Side-chain recognition between a minibinder and a phage tail protein

This site on a phage tail protein from Gammaproteobacteria poses a mixed chemical problem. Its strands and loops present lysine, arginine and acidic side chains among neutral polar groups and small hydrophobic patches, and a partner must repay the cost of stripping water from the polar ones. The binder is an 89-residue miniprotein. All structures and outcomes here are computed, the effects coming from comparisons of predicted interfaces rather than from measurement.

Target: MTRGTDLTADIKANLELINPAAGYYTDLKGVFELRAAKDNQPMPFALLAWQDDATEKRGLRDAQRLRSYAVQGVFPSEAALADLEKFHFDVLRALGYGARVFGRPINAVIVGDSAEIEPAIDGSTKTTITITLEARYTEAYA

Starting binder: GIVDIYENGKFLKKEFFKKIIKELEKFGLTEEDKKNLTIKILESSLIEDEDDDYYRVKLEATSKNVKIEAVVWIDEDGEVNIDPLDIKR

Modelled complex:
């Protein structure tokens, strides 16, 4: 197992805790890597991927890396703005650095975040919010 | 315990200790965790890279209820970045 793959797995596991019984607002129906959700997947659900991973500092047998994760929440086209805002809050809280009561520690530092809403357009049955998280971590190659 | 590290004319001075503790707080240290926090230096080296030189310090921070393994990267400007490797409660 690489530290990068462990990081992705831990991020996914923390997102999978997003539900009202665990003290979150969003009743998240599933978390899927890349675009691996089924056509009939109940909404809201989240897609997890990273878009970029680059070296920050290079050691002899390791490197500090900056990885840009994308967490895309997929909602019905009629979803209220407040529902998307609550999901945004839930994701940031679930992936909060090292201090969360309900999540597992992740072996990275979240050094930046941003979000963009893509509202439903003509003919679309969904509205999405994409939360980008910049995770800094150290990978070992030897 | 506080550990001073000396390496090749650049070393971890007491001035970096406060920065290290502040960065470790990002990993969810409680006030109780900080009371008896012990830091053990596992590895230290000066990394000479094409564009930049920096210190790399692998450490283990231990308290009653938490154990953190981390890598500290310190650049020429004295900026301290700590990346966790493992956090156990």
């Amino acid at each position: 197992m690489t530290r990068g793959t462990d990081l992705t797995a831990d991020i996914k596991a923390n997102l999978e805790l997003i539900n009202p019984a665990a003290g979150y607002y969003t009743d998240l129906k599933g978390v899927f890597e890349l675009r691996a959700a089924k056509d009939n997947q109940p909404m809201p659900f989240a897609l997890l991927a990273w878009q970029d991973d680059a070296t920050e500092k290079r050691g002899l047998r390791d490197a500090q890396r900056l990885r840009s994760y994308a967490v895309q929440g997929v909602f019905p086209s009629e979803a209220a703005l407040a529902d998307l805002e609550k999901f945004h809050f839930d994701v940031l809280r679930a992936l909060g650095y090292g201090a969360r009561v309900f999540g597992r520690p992740i072996n990275a530092v979240i050094v930046g975040d941003s979000a963009e809403i893509e509202p439903a357009i003509d003919g679309s049955t969904k509205t999405t919010i994409t939360i980008t998280l910049e995770a800094r971590y150290t990978e070992a190659y030897a | 315990g506080i550990v001073d590290i000396y390496e090749n004319g650049k070393f971890l001075k007491k001035e970096f200790f406060k920065k290290i503790i502040k960065e470790l707080e990002k990993f969810g240290l409680t006030e109780e965790d900080k009371k008896n926090l012990t830091i053990k230096i596992l590895e230290s080296s000066l990394i000479e890279d094409e564009d930049d030189d920096y210190y790399r310090v692998k450490l283990e921070a231990t308290s009653k209820n938490v154990k953190i393994e981390a890598v500290v990267w310190i650049d020429e400007d004295g900026e301290v970045n700590i990346d966790p490797l493992d956090i156990k409660r």

Each candidate carries swaps in the binder and is compared with the parent, the best design up to that point.

(1) N81W+P84H alters the binder's fourth strand, where N81 hydrogen-bonds to target R136 and P84 rests against target N107 and A108. The pair is predicted to worsen binding greatly, and no reliable complex emerges. Either larger ring could crowd the strand away from the target.

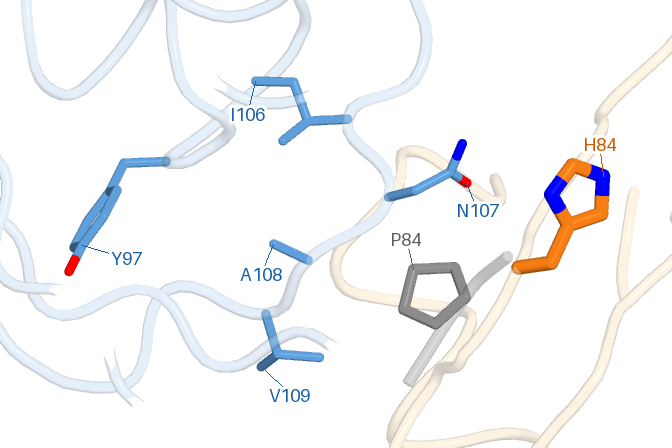
P84H near target N107 and A108, with the old side chain gray, the new one orange and target residues blue. In every panel, a dashed line is a polar contact in that particular model; the discussion ignores those that don't recur across predictions.

(2) V66I+A70S changes third-strand residues that make no lasting contact with the target. The binder is expected to bind about as before. The new side chains also stay clear of the interface, which probably explains the indifference.

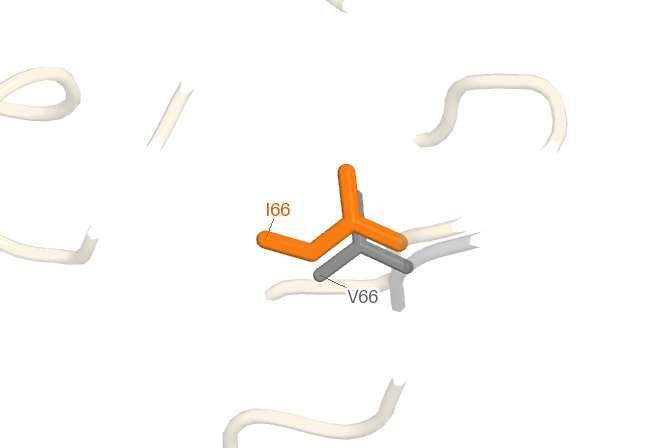
V66I, with no target residue near enough to be drawn.

(3) D83G+I87V trims the fourth strand. Binder D83 forms a salt bridge with target R136 and hydrogen bonds to Q64 and T138, while binder I87 touches target P105. Predicted recognition is far poorer, with no dependable binding mode. Glycine can supply none of the carboxylate's interactions, a plausible cause, although the shorter valine may contribute.

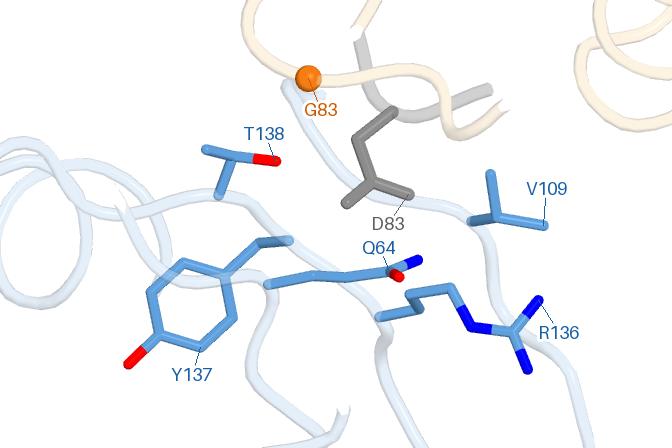
D83G among target Q64, R136, Y137 and T138.

(4) I47V+I82N replaces I47, which lies against target G59 in the first binder strand, and I82, whose backbone hydrogen-bonds to target R136. Computed affinity falls far below the parent's, and the binder cannot be placed with confidence. Asparagine could keep a backbone bond, so lost hydrophobic bulk at either position is a likelier explanation.

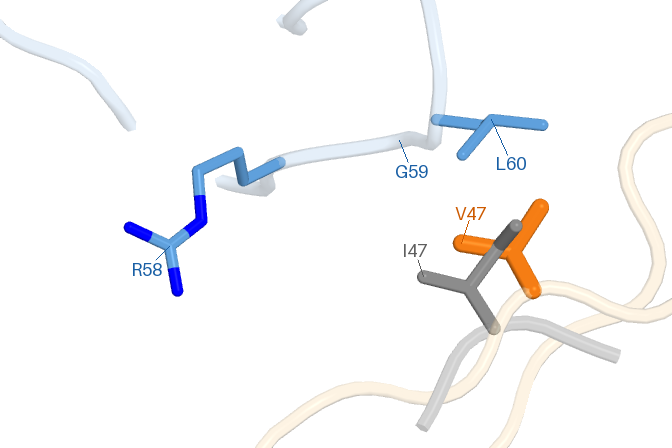
I47V beside target R58, G59 and L60.

(5) I2L+N81S changes I2, away from the interface, and N81, the hydrogen-bond partner of target R136. The pair is predicted to improve binding and becomes the parent. S81 bonds to target Q64 instead, and binder D83 gains a hydrogen bond to the backbone of target T138. The small serine may let D83 settle more closely, though an indirect effect of L2 cannot be excluded.

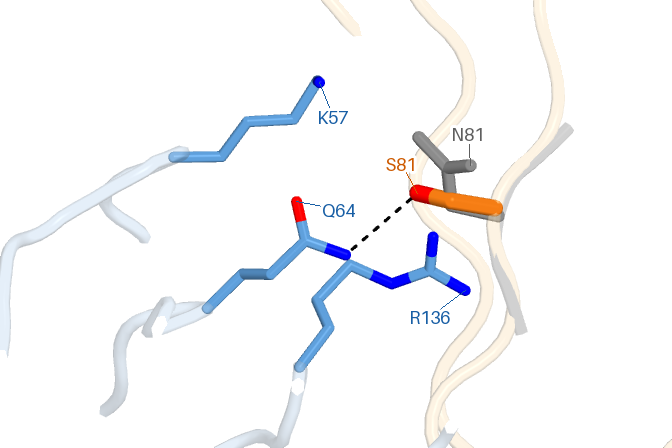
N81S with target K57, Q64 and R136.

(6) K26Q+Y54H replaces helical K26, which grazes target R100 and V109, and second-strand Y54, which lies along target K57 and R58 and bonds to the R58 backbone. The binder is expected to bind more readily, and both swaps are carried forward. Q26 settles against V109, while H54 keeps the K57 contact and the backbone bond. Removing a positive charge near R100 may help, but neither swap is tested alone.

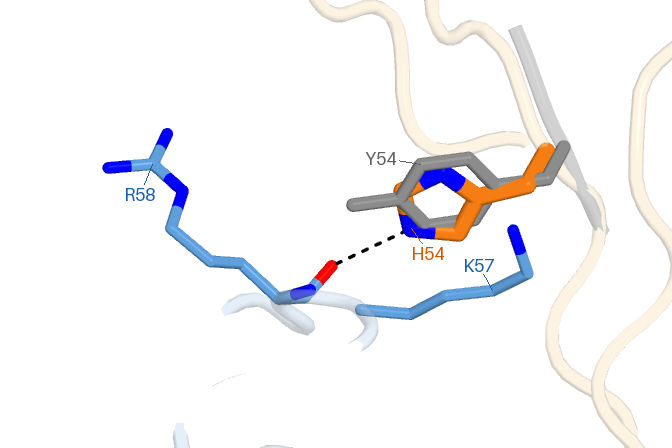
Y54H alongside target K57 and R58.

(7) E23V+S81E changes E23, which has no regular target partner, and S81, bonded to target Q64. Modelled recognition is poorer. E81 keeps that bond and adds salt bridges to target K57 and R136, but binder D83 loses its bond to the T138 backbone and its close fit against Q64. The new ion pairs may come at the expense of a better-placed neighbour.

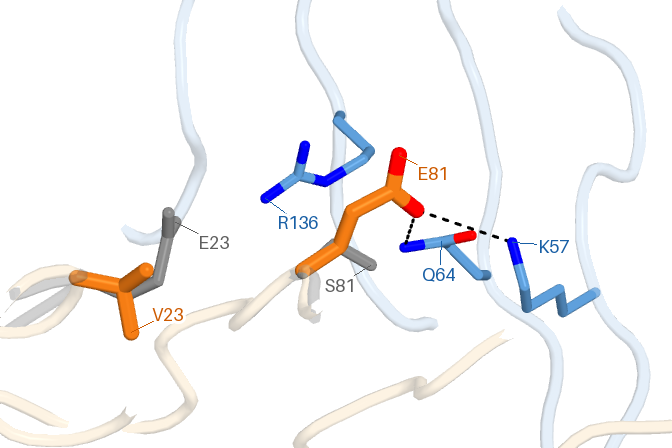
S81E, from E23V+S81E, with target K57, Q64 and R136.

(8) Q26E+L85M replaces Q26, against target V109, and L85, which touches target R3 and makes backbone hydrogen bonds to R3 and N107. Computed affinity declines. M85 preserves these contacts and reaches target T138, whereas E26 leaves V109. A carboxylate may resist lying against valine, which makes E26 the likelier cause.

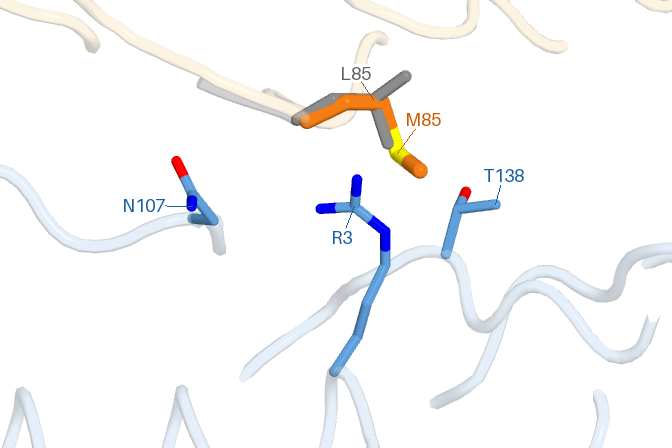
L85M with target R3, N107 and T138.

(9) S81E+D83N moves a negative charge along the fourth strand. In the parent, S81 bonds to target Q64, and D83 engages target Q64, R136, Y137 and T138. Predicted binding worsens greatly. E81 pairs with target K57 and R136 but approaches the like charge of target E56. N83 hydrogen-bonds to Q64 and R136, losing the salt bridge and its hold on Y137 and T138. The fall exceeds that in candidate 7, pointing toward D83N.

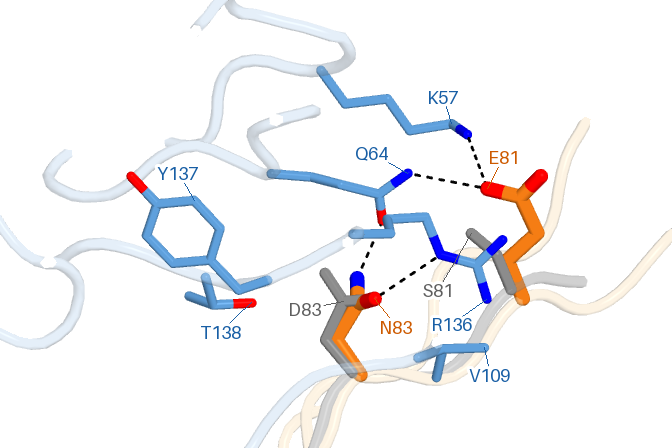
S81E+D83N among target K57, Q64, R136 and T138.

(10) R56Y+W73Q replaces binder R56, salt-bridged to target D62, and third-strand W73, which covers target K57 to G59 and D62 to Q64 and hydrogen-bonds to T138. The binder is expected to bind less readily. Y56 hydrogen-bonds to D62 and touches G59 and L60, but Q73 reaches only K57. Binder E43 gains a salt bridge to target R61, apparently too little to replace the original ion pair and the broad indole surface.

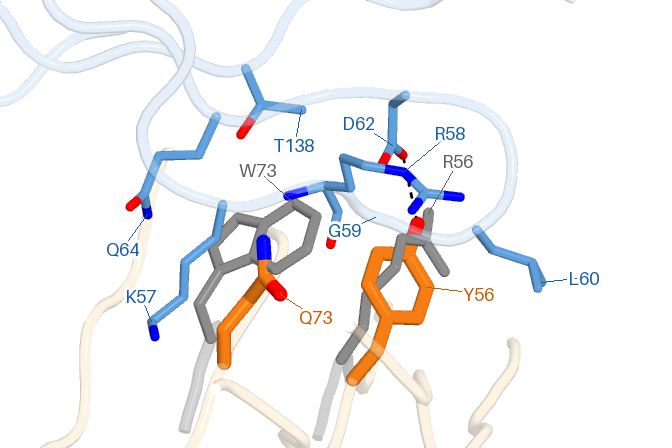
R56Y+W73Q with target K57 to L60, D62, Q64 and T138.

(11) D49A+H54D changes loop residue D49, salt-bridged to target R58, and H54, which touches target K57 and bonds to the R58 backbone. Predicted recognition is poorer. Neither new residue holds a target contact. Despite the positive charges nearby, aspartate may be too short to do the work of a ring, and alanine cannot form an ion pair.

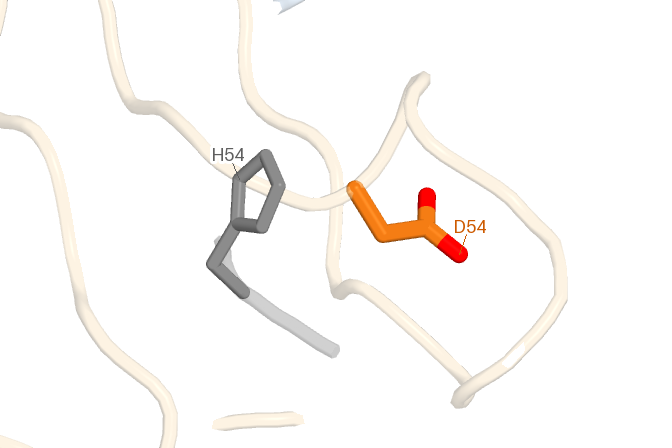
H54D, with the old binder laid onto the new pose and no target residue close enough to show.

(12) H54Y+L85K replaces H54, beside target K57 and R58, and L85, against target R3. Computed affinity drops steeply, and no credible complex is found. Earlier parents bind in the models with Y54, so suspicion falls on K85, which would bring a positive charge toward R3.

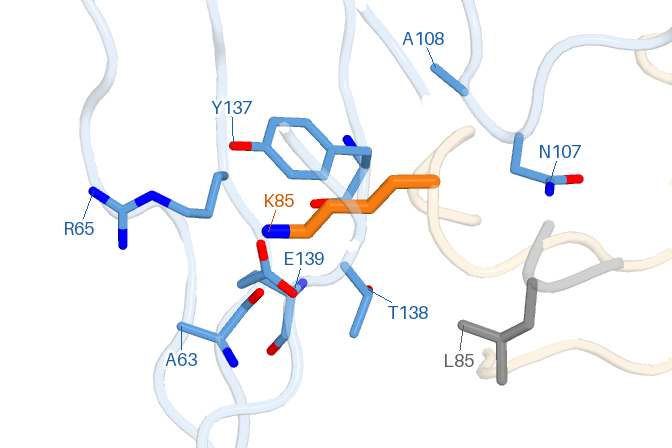
L85K laid onto the parent's pose, near target R65, N107, T138 and E139.

(13) S81D+D83N changes the serine bonded to target Q64 and the aspartate paired with target R136. The combination is predicted to worsen binding greatly. D81 forms salt bridges with target K57 and R136 but lies near target E56. N83 keeps hydrogen bonds to Q64 and T138, yet loses R136 and the T138 backbone bond. An acid at binder position 81 seems unable to stand in for one at 83.

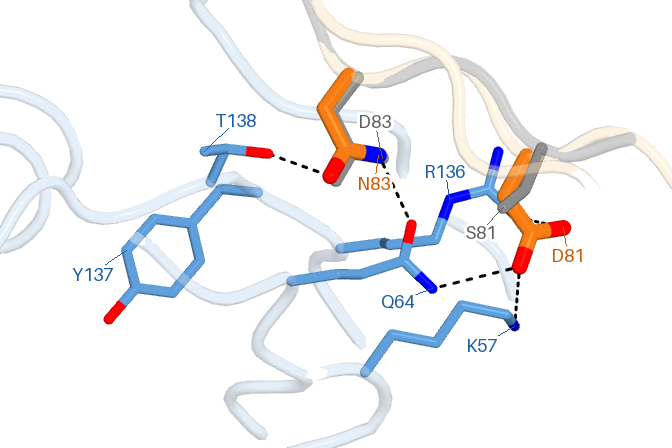
S81D+D83N among target K57, Q64, R136 and T138.

(14) D52E+L85I alters loop residue D52, salt-bridged to target K57, and L85, whose backbone bonds to target R3 and N107. The binder is expected to bind much as before. E52 loses the salt bridge, and I85 keeps the N107 bond and touches R3 without bonding to it. The lost interactions appear to be worth little.

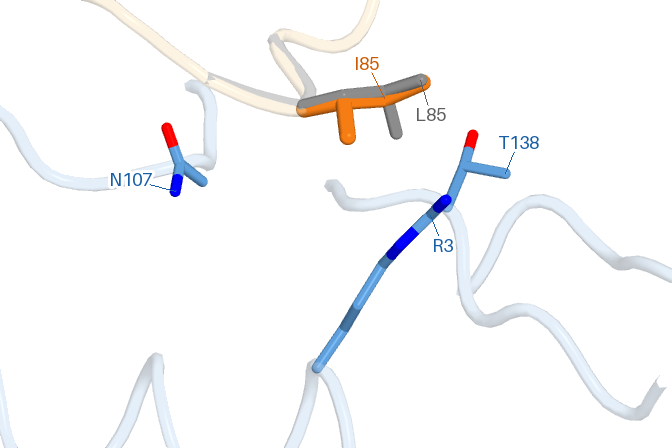
L85I with target R3, N107 and T138.

(15) D75N+L85I changes third-strand D75, which only brushes target K57, and again L85, beside target R3 and N107. Modelled recognition is essentially intact. N75 remains marginal and I85 behaves as in candidate 14, suggesting that either branched hydrocarbon serves at position 85.

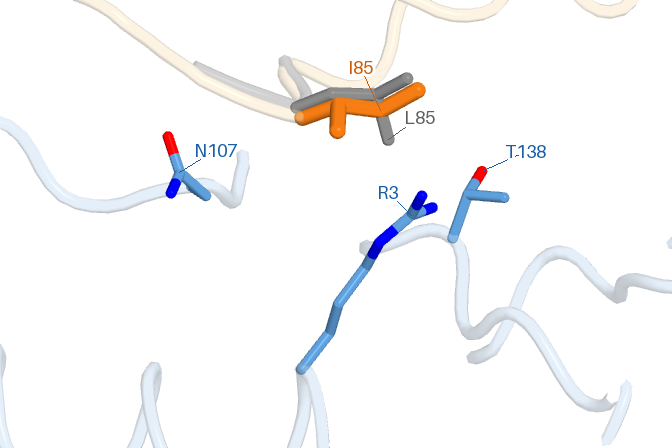
L85I beside target R3, N107 and T138.

(16) Q26N+D83N shortens Q26, against target V109, and neutralises D83, the partner of target R136. Computed affinity declines sharply. N26 leaves V109 and just reaches target R100. N83 still bonds to target Q64 and T138, but the salt bridge and the T138 backbone bond vanish, as does binder I82's backbone bond to R136. Every candidate with N83 fares far worse, which implicates the missing charge, though the swap never appears alone.

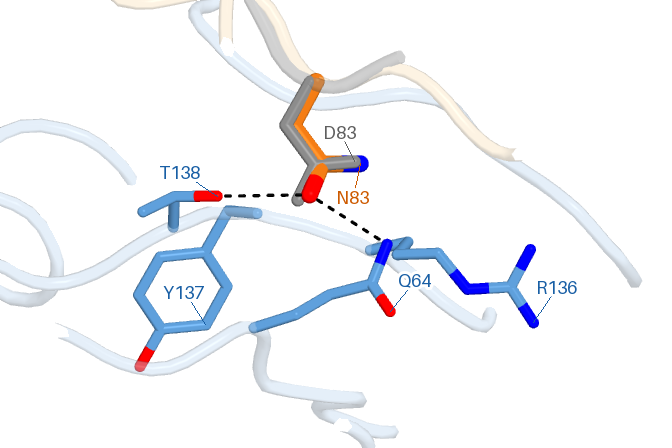
D83N among target Q64, R136, Y137 and T138.

(17) S45D+K64P changes first-strand S45 and loop residue K64 of the binder, neither in regular contact with the target. Predicted binding improves, and this candidate becomes the parent. D45 now touches target L60, while P64 stays off the interface. An acid against leucine does not readily explain the gain; proline may stiffen its loop.

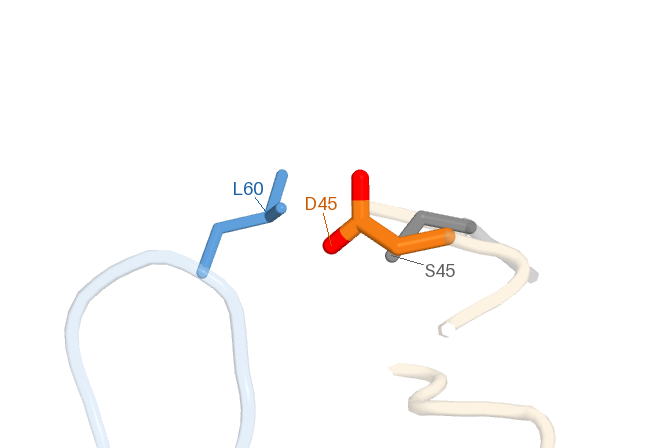
S45D next to target L60.

(18) W73G+P84F removes the indole that spans target K57 to G59 and D62 to Q64, and replaces the proline against target N107 and A108. The binder is expected to bind far less readily, with no trustworthy arrangement on the target. Glycine would leave a large gap, and phenylalanine may crowd the target loop, as histidine may in candidate 1.

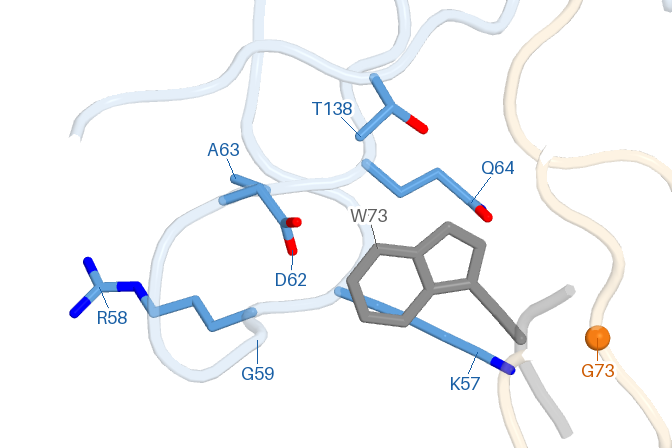
W73G with target K57 to G59, D62 to Q64 and T138.

(19) Q26E+D49S replaces Q26, against target V109, and D49, now only glancing target R58. Predicted recognition is poorer. E26 trades V109 for a backbone hydrogen bond with target R100, S49 makes no lasting contact, and binder D52 loses its salt bridge to target K57. As in candidate 8, the decline accompanies lost contact with V109, though S49 may share the responsibility.

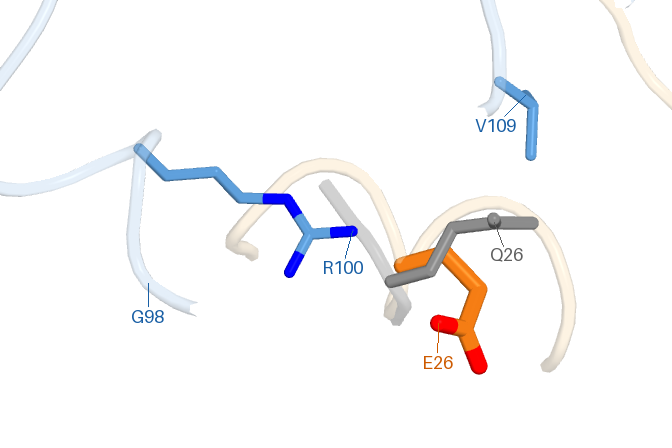
Q26E near target G98, R100 and V109.

The best design overall is candidate 17, carrying I2L+K26Q+S45D+Y54H+K64P+N81S. Its interface is modelled with confidence, and it is predicted to bind far better than the starting binder.

Final binder: GLVDIYENGKFLKKEFFKKIIKELEQFGLTEEDKKNLTIKILESDLIEDEDDDHYRVKLEATSPNVKIEAVVWIDEDGEVSIDPLDIKR

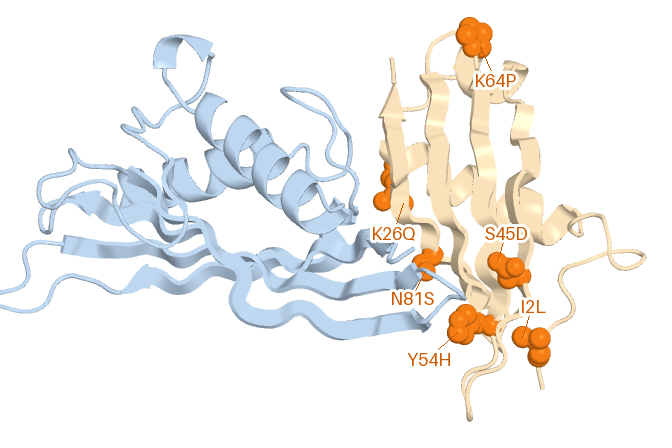
The final complex, with the target pale blue, the binder pale orange and side chains that differ from the start as orange spheres.

The predictions favor an interface built on the binder's fourth strand. They call for aspartate at 83 to engage target R136, Q64 and T138, a small neutral serine at 81, and leucine or isoleucine at 85 against target R3. They also support keeping I82 and P84, along with I87 against target P105. On the neighbouring strands they favor tryptophan at 73 across the target's K57 to Q64 turn, arginine at 56 opposite target D62, histidine at 54 by target K57 and R58, and isoleucine at 47 over target G59 and L60. In the binder's helix, Q26 and F27 cover target V109, and the favored design also retains D45 and P64, for less evident reasons.

Since every swap comes paired, these assignments are inferences. The predictions argue against neutralising binder position 83, placing acids at 26, 54 or 81, bulky aromatics at 81 or 84, or lysine at 85, and against shrinking W73. On this surface, a well-placed charge appears to be worth more than additional salt bridges nearby.